Mutating a minibinder against Bradyrhizobium MobB

A methionine on one of the target's strands lies at the heart of the site, surrounded by the starting binder's side chains. The target is MobB, the molybdopterin guanine dinucleotide biosynthesis accessory protein of Bradyrhizobium, and the binder has 72 residues. All structures and outcomes here are computed predictions of the interface, not measurements.

Target sequence: MKVIGLAGWSGAGKTTLLTRLIPHFNAQGLRVSVIKHAHHQFDVDVPGKDSWRHREAGAAEVLVASSNRWALMHELRGAAEPRLPELLGKLSAVDLVVVEGFKREPHRKIEVFRGANGKPLLFPDDPGIAGIVADVAVDTRLPTVHLDDIPAAAALLLRAAMPVEEAVAKSAAMR

Starting binder: GWIEIFNFPDAWTEEFEKELDEILEEFSKTDGGEEALKKLQEDLQKLFEKYFGPGIIVKVASSSSLLAEFLQ

Backbone model:
Amino acid sequence: MKVIGLAGWSGAGKTTLLTRLIPHFNAQGLRVSVIKHAHHQFDVDVPGKDSWRHREAGAAEVLVASSNRWALMHELRGAAEPRLPELLGKLSAVDLVVVEGFKREPHRKIEVFRGANGKPLLFPDDPGIAGIVADVAVDTRLPTVHLDDIPAAAALLLRAAMPVEEAVAKSAAMR
Amino acid sequence: GWIEIFNFPDAWTEEFEKELDEILEEFSKTDGGEEALKKLQEDLQKLFEKYFGPGIIVKVASSSSLLAEFLQ
Repeated sequence: MKVIGLAGWSGAGKTTLLTRLIPHFNAQGLRVSVIKHAHHQFDVDVPGKDSWRHREAGAAEVLVASSNRWALMHELRGAAEPRLPELLGKLSAVDLVVVEGFKREPHRKIEVFRGANGKPLLFPDDPGIAGIVADVAVDTRLPTVHLDDIPAAAALLLRAAMPVEEAVAKSAAMR
Repeated sequence: GWIEIFNFPDAWTEEFEKELDEILEEFSKTDGGEEALKKLQEDLQKLFEKYFGPGIIVKVASSSSLLAEFLQ
């Protein structure tokens, strides 16, 4: 089992790219799972506030199931974010895990970048970024492929992906 | 925030994610009591059927039981 991150600002095209990549991976015979930390305007609470205490008390879990599809969603309500190794260790074996979020974890990531989004590139400040998928030229030594070149983007993700055991070991070393 | 773990390769689009996030955010603003959990289940059931068709089973519980059981 291998793991790879997607990094990028909101509006960079991460969800659109992933939606196109997953069928490509499946056509290659690869099983893919996604782990996402969804952190909108309610992600960050200050511990000890009344709203923080209410959120801990009212957290929820959701299981969605169908014959060949499933989703699990868990609301943290201000509880500590689980470490990526904990989540990776609990997954059923697949060939590739794509991770969105978990910015402080040391797994390798591909930056998704769209020039028109008007946001700065992340790779200068994130040493975990090992390649870029973009719609414009990027001044970097990192491998770069075009957003619309799905075969090339899939190959870049697979080349940059790391064994889960390596990602777990790196995460444990960062304690 | 919400931790999402899925094997849902089809139709997980930006439009679906926007509607999903709205439902999850609405729940996050509540006290998380039984009425809020029932509404969450009803809203998610409708959303998943809208994008993925009938035959979707949505279960909602107060925290900690489903994730541990599913992953073990």

Mutations are always in the binder. Each variant is made from, and compared with, the working design, meaning the best so far.

1. Gly1→Thr + Ile3→Arg + Asn7→Tyr + Val58→Met is a predicted loss for binding. The variant finds no reliable pose, so its contacts are unknown. Beforehand, Ile3, on the binder's first strand, lies against target His37, Leu76 and Pro82, while Asn7 and Val58 touch target Trp70 and Val64, respectively. A charged arginine may suit that largely nonpolar patch poorly, but any of the mutations could be responsible.

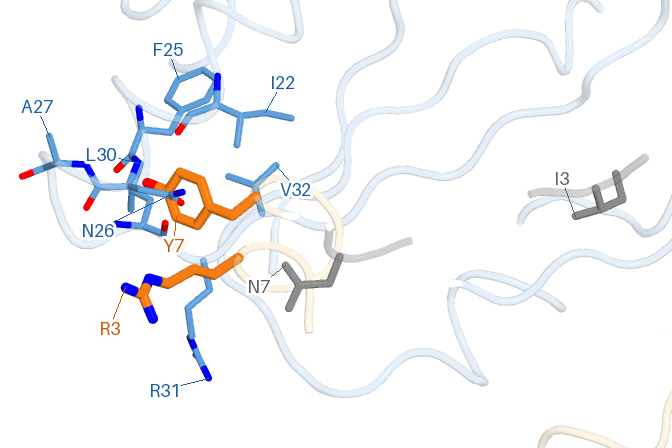
Ile3→Arg and Asn7→Tyr, with the variant laid onto the earlier pose and target Ile22, Phe25 and Val32 drawn; old side chains are gray, new ones orange and target residues blue. Dashes in these pictures mark polar contacts in a single prediction; the text goes by what most predictions agree on, which may be fewer bonds.

2. In the modelled complex, Glu25→Trp + Phe27→Gln + Phe48→Asp + Ser63→Asn binds far less favorably than the working design. No dependable pose emerges. The original Phe48, on the second helix, covers target Val64 and Met73, and Phe27 rests on target Ala60 and Glu75. Exchanging both rings for polar groups plausibly costs nonpolar contact, though neither change is isolated.

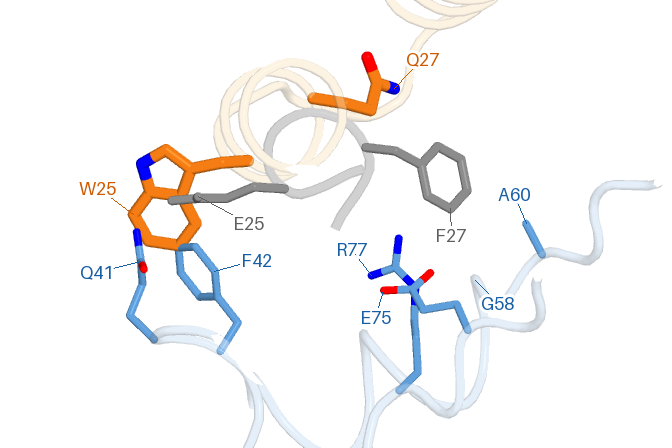
Glu25→Trp and Phe27→Gln, with the variant overlaid on the earlier pose, beside target Gln41, Phe42, Ala60 and Glu75.

3. The binder bearing Trp2→Val + Phe6→Tyr is predicted to engage the target less tightly than the working design. Its placement is uncertain. Trp2 normally spans target Val62, Met73, His74 and Glu75, a surface too broad for valine. Phe6 sits against target Val34 and Ala71, where an added hydroxyl might lack a partner. Either could explain the loss.

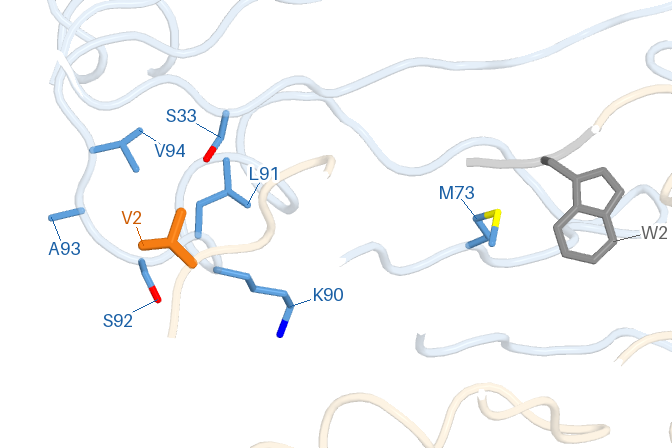
Trp2→Val, with the variant overlaid on the earlier pose and target Ser33, Met73 and Leu91 drawn.

4. Computed for Phe8→Val + Val58→Asn: much weaker binding. The complex cannot be modelled with confidence. Phe8, in the loop after the first strand, had leaned on target Arg69, Trp70 and Ala71, and Val58, on the second strand, on target Val64. Shrinking one side chain and making the other polar probably erodes hydrophobic packing.

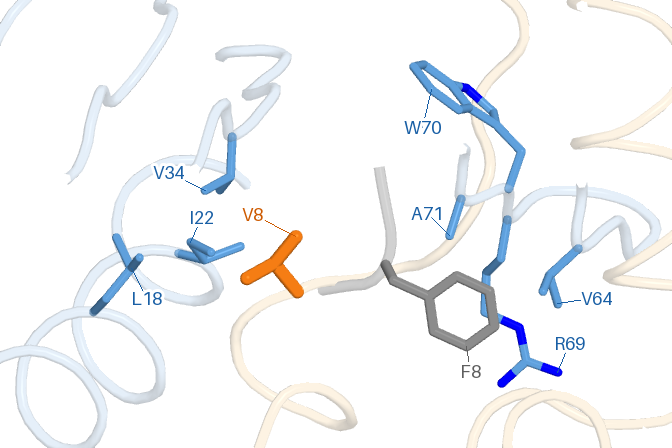
Phe8→Val, with the variant overlaid on the earlier pose, near target Arg69, Trp70 and Ala71.

5. For Gly1→Ser + Ile57→Asp, the predicted binding verdict is favorable. Ser1 keeps glycine's backbone bond to target Leu76, adds hydrogen bonds to target His37 and Asp43, and touches target His39. Asp57 pairs with target Ala65 through the backbone, just as isoleucine does. Binder Phe27 loses a backbone bond to target Arg77. The new contacts point toward serine, a small polar residue in polar surroundings, without proving its role. Both mutations are kept.

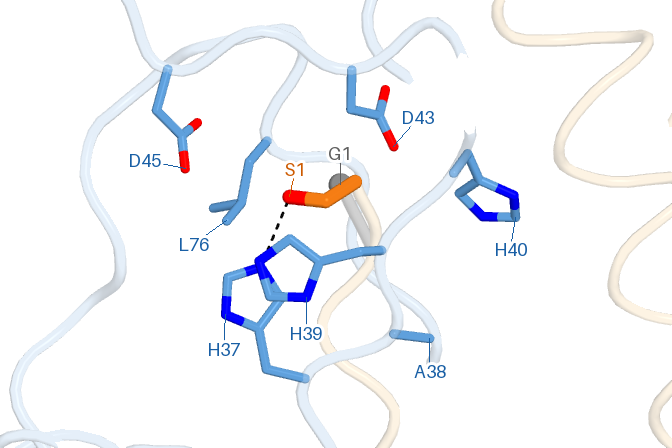
Gly1→Ser among target His37, His39, Asp43 and Leu76.

6. Next comes Glu4→Met + Asp21→Asn + Phe27→Tyr + Lys59→Ala. It helps predicted binding. Met4 retains the strand's backbone bond to target Lys36 and now packs against that residue as well as target Met73. Tyr27 keeps the ring contacts, gains a hydrogen bond to the backbone of target Gly58, and recovers the bond to target Arg77. Asn21, like the aspartate, only grazes target His40, and Ala59 preserves backbone pairing with target Leu63. Methionine and tyrosine look the likeliest contributors, and the whole set enters the working design.

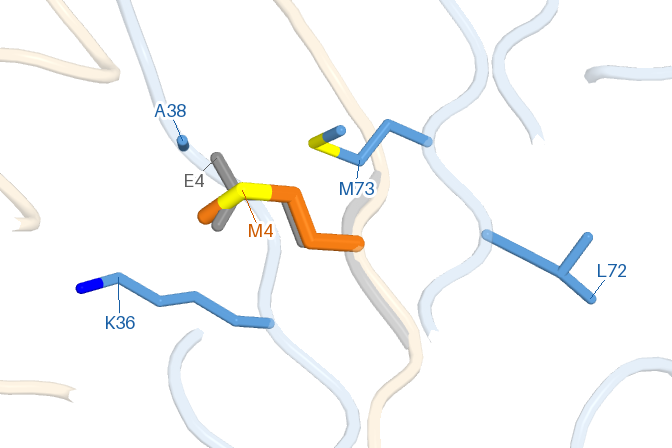
Glu4→Met beside target Lys36, Ala38 and Met73.

7. Ser1→Glu + Ile5→Arg is a large predicted loss for binding. No trustworthy pose remains. Glutamate would bring negative charge near target Asp43, which Ser1 bonds to through the backbone. Arginine would put positive charge where Ile5 fits against target Ile35 and Trp70. Both are plausible liabilities.

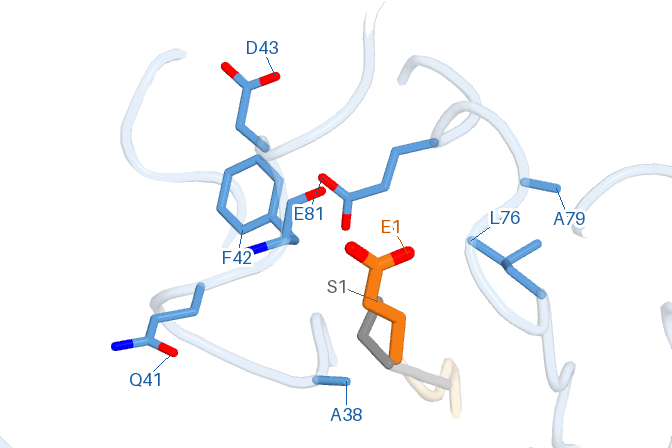
Ser1→Glu with target Phe42, Asp43 and Leu76.

8. In the modelled complex, Met4→Gln binds far less favorably than the working design. This mutation alone leaves the pose unresolved. Glutamine is about as long as methionine, so its polar amide is probably a poorer match for target Met73 and the hydrocarbon stem of target Lys36. Polarity cannot be the whole story, since earlier designs hold a pose with glutamate here, perhaps helped by the lysine's opposite charge.

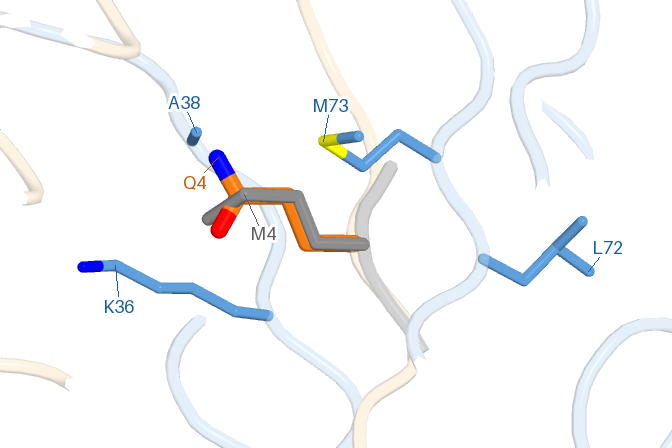
Met4→Gln beside target Lys36 and Met73.

9. The binder bearing Ala59→Ser + Leu67→Trp is predicted to engage the target more tightly than the working design. On the third helix, Leu67 packs only against target Leu72, whereas the broad tryptophan ring also reaches target His74 and Leu87. Ser59 makes the same backbone bond to target Leu63 as alanine. Fuller coverage by the ring is a reasonable explanation, although serine may contribute. Both are carried forward.

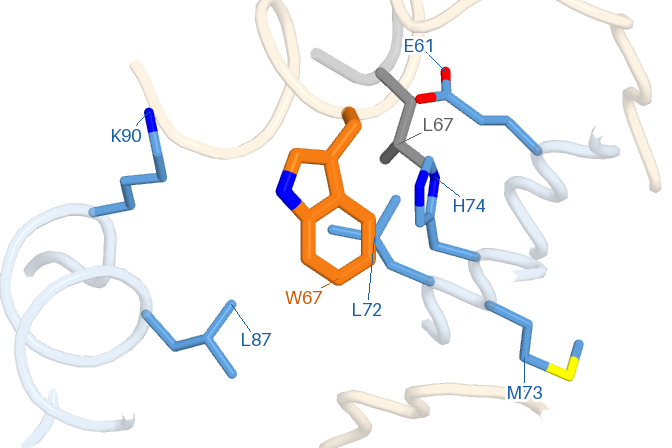
Leu67→Trp against target Leu72, His74 and Leu87.

10. Computed for Leu24→Ile + Thr30→Phe: much weaker binding. Leu24, on the first helix, touches target Met73, but isoleucine makes no lasting contact. Phe30 retains threonine's backbone bond to target Arg77 and gains nothing with its ring. Binder Met4 also slips off target Lys36. Isoleucine branches closer to the backbone and may disturb the packing around target Met73, though the two mutations cannot be separated.

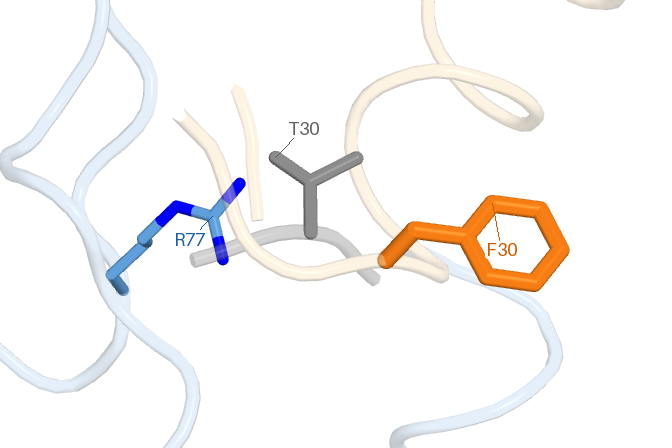
Thr30→Phe next to target Arg77.

11. For Asn7→Leu, the predicted binding verdict is strongly unfavorable. Leucine keeps the backbone pairing and packing with target Trp70 but cannot reproduce asparagine's side-chain hydrogen bonds to that residue. New contacts by the binder's first helix with target Thr15, Thr16 and His40 do not compensate. The residues are similar in size, so the amide appears to be what matters.

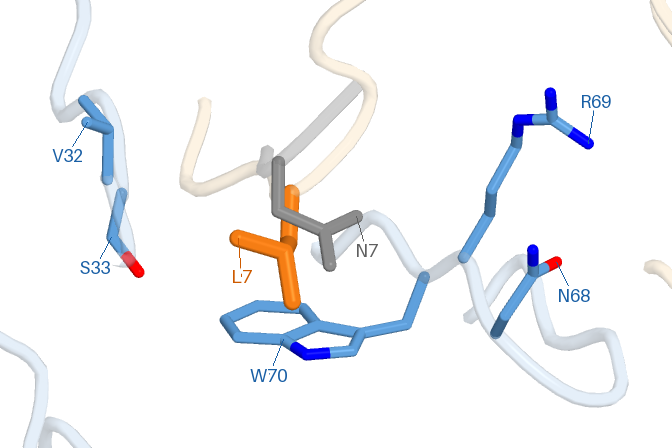
Asn7→Leu near target Asn68, Arg69 and Trp70.

12. Consider Glu25→Asp. It helps predicted binding. Glu25, on the first helix, rests on target His40, while the shorter aspartate merely brushes target His40 and Phe42. Elsewhere, binder Asn7 gains a bond to the backbone of target Asn68, and binder Pro9 settles onto target Leu18 and Val34. Some contacts go, including binder Asp10's salt bridge with target Arg69. The local contacts do not explain the gain, which may reflect a small repositioning of the binder. Asp25 joins the working design.

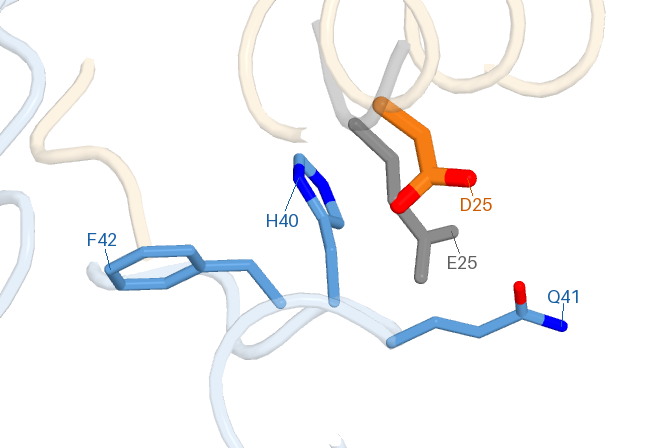
Glu25→Asp beside target His40, Gln41 and Phe42.

13. Glu14→Asn + Glu17→Leu + Tyr27→Gln + Phe70→Arg is a large predicted loss for binding. Asn14 gives up glutamate's hydrogen bond to target Thr16, and Leu17 cannot form the salt bridge with target Lys36. Gln27 loses the bond to target Gly58 and the contact with target Glu75. Arg70 still touches target Leu63, Trp70 and Leu72, but places a charge on that nonpolar surface. The damage may well be shared.

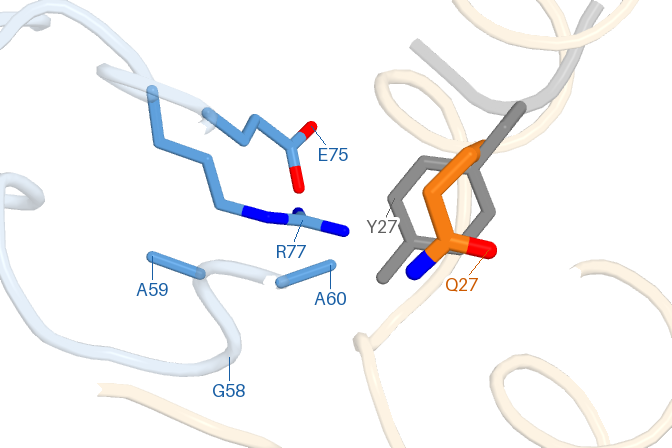
Tyr27→Gln with target Gly58, Ala60, Glu75 and Arg77.

14. In the modelled complex, Ser59→Ala + Ser63→Ala binds less favorably than the working design. Position 59 keeps its backbone bond to target Leu63. Ala63, in a loop, sits closer than serine to target Ala59 and Glu61 and forms a backbone bond with the former. However, binder Asn7 loses target Asn68, and binder Pro9 leaves target Leu18 and Val34. These distant losses may outweigh the local gain.

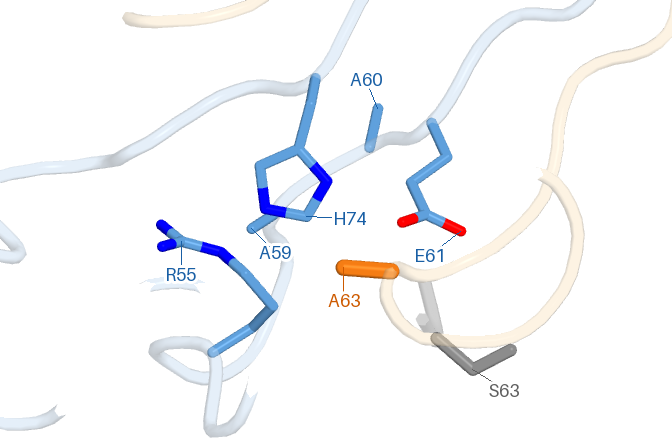
Ser63→Ala near target Ala59, Ala60 and Glu61.

15. The binder bearing Gln41→Arg + Ser59→Ala is predicted to engage the target less tightly than the working design. Position 41, on the second helix, has no stable target contact with either residue, and the backbone pairing at 59 is unchanged. Farther away, binder Pro9 loses target Leu18 and binder Phe52 loses target Arg69, while binder Asp10 regains its salt bridge. Contacts at the mutated positions leave the result unexplained.

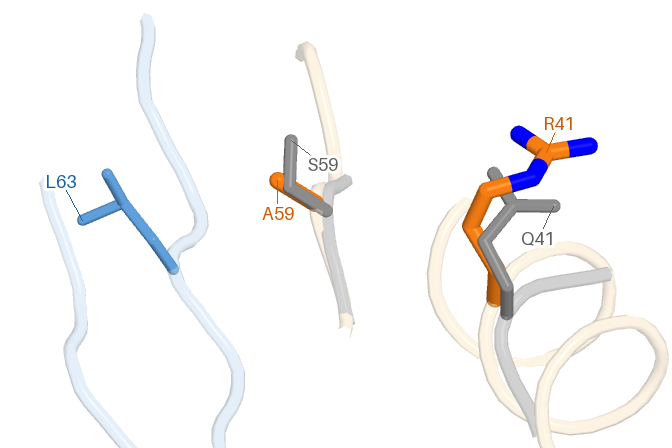
Ser59→Ala and Gln41→Arg, with target Leu63 drawn.

16. Computed for Tyr27→Phe + Ser59→Lys: weaker binding. Phenylalanine preserves the ring's contacts with target Ala60 and Glu75 but has no hydroxyl to offer target Gly58. Lys59 keeps the backbone bond to target Leu63. Binder Ser1 and Asn7 also lose hydrogen bonds. The result is consistent with a useful tyrosine hydroxyl, but equally with a preference for serine at 59, whose replacement accompanies a loss here and in variants 14 and 15.

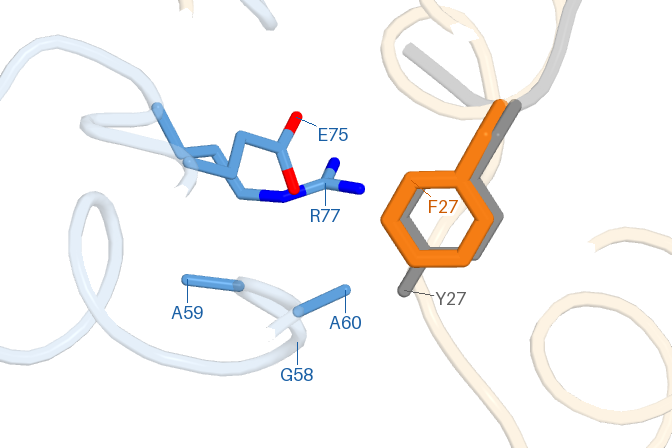
Tyr27→Phe with target Gly58, Ala60 and Glu75.

17. For Leu44→Phe + Val60→Ala, the predicted binding verdict is strongly unfavorable. The model cannot place the binder reliably. Leu44, on the second helix, and Val60, on the second strand, both normally press on target Val62. Enlarging one and shrinking the other apparently fails to recreate that fit, whether through crowding or a cavity.

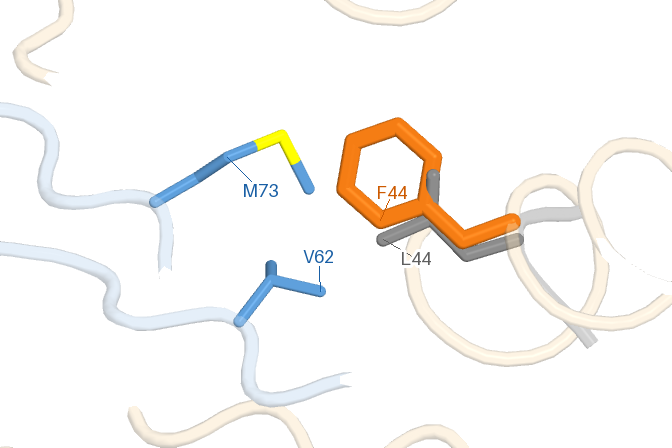
Leu44→Phe near target Val62 and Met73.

18. Now consider Asp25→Glu + Asp57→Ile. It hurts predicted binding. Glu25 makes fuller contact with target His40 and Phe42 than aspartate does, and Ile57 keeps the backbone bond to target Ala65. The contacts do not account for the loss, but it agrees with the preference for Asp25 in variant 12. The effect of position 57 stays unresolved.

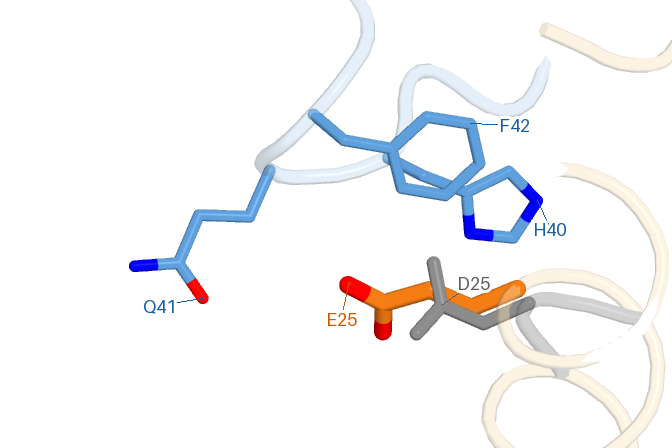
Asp25→Glu beside target His40, Gln41 and Phe42.

The best design overall is variant 12, which has a confidently modelled interface and far better predicted binding than the start. It carries Gly1→Ser + Glu4→Met + Asp21→Asn + Glu25→Asp + Phe27→Tyr + Ile57→Asp + Lys59→Ser + Leu67→Trp.

Final binder: SWIMIFNFPDAWTEEFEKELNEILDEYSKTDGGEEALKKLQEDLQKLFEKYFGPGIDVSVASSSSLWAEFLQ

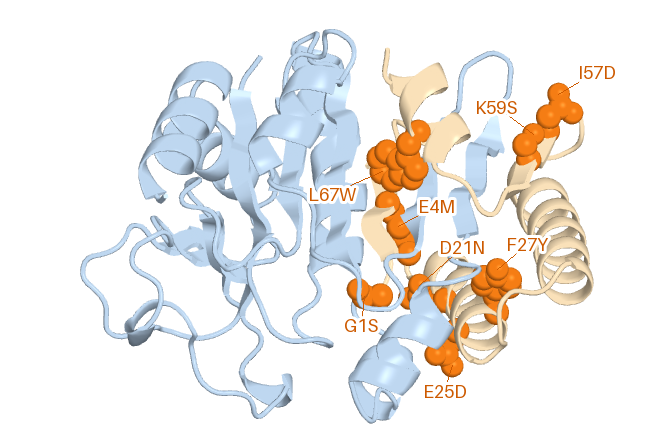
The whole final complex, with the target pale blue, the binder pale orange and side chains that differ from the start as orange spheres.

The predictions favor a binder that pairs backbone to backbone with MobB's strands. Binder residues 1 to 7 run between target Val34 to Ala38 and target Trp70 to Leu76, while binder residues 57 to 61 follow target Glu61 to Ala65. Nonpolar side chains cover these strands: Trp2, Met4, Leu20 and Phe48 around target Met73; Ile3 against target Leu76; Ile5 and Phe8 against target Trp70; Leu44 and Val60 against target Val62; and Trp67 and Phe70 over target Leu72.

Among polar binder residues, single mutations support an amide at 7 and the shorter acid at 25. Grouped mutations suggest, less firmly, serine at 1 and 59, tyrosine at 27, and glutamates at 14 and 17 facing target Thr16 and Lys36.

The predictions disfavor glutamine at 4 and leucine at 7 most clearly. They also argue against putting charge on the nonpolar patches, shrinking the aromatic side chains, or reshaping the packing around target Val62 and Met73.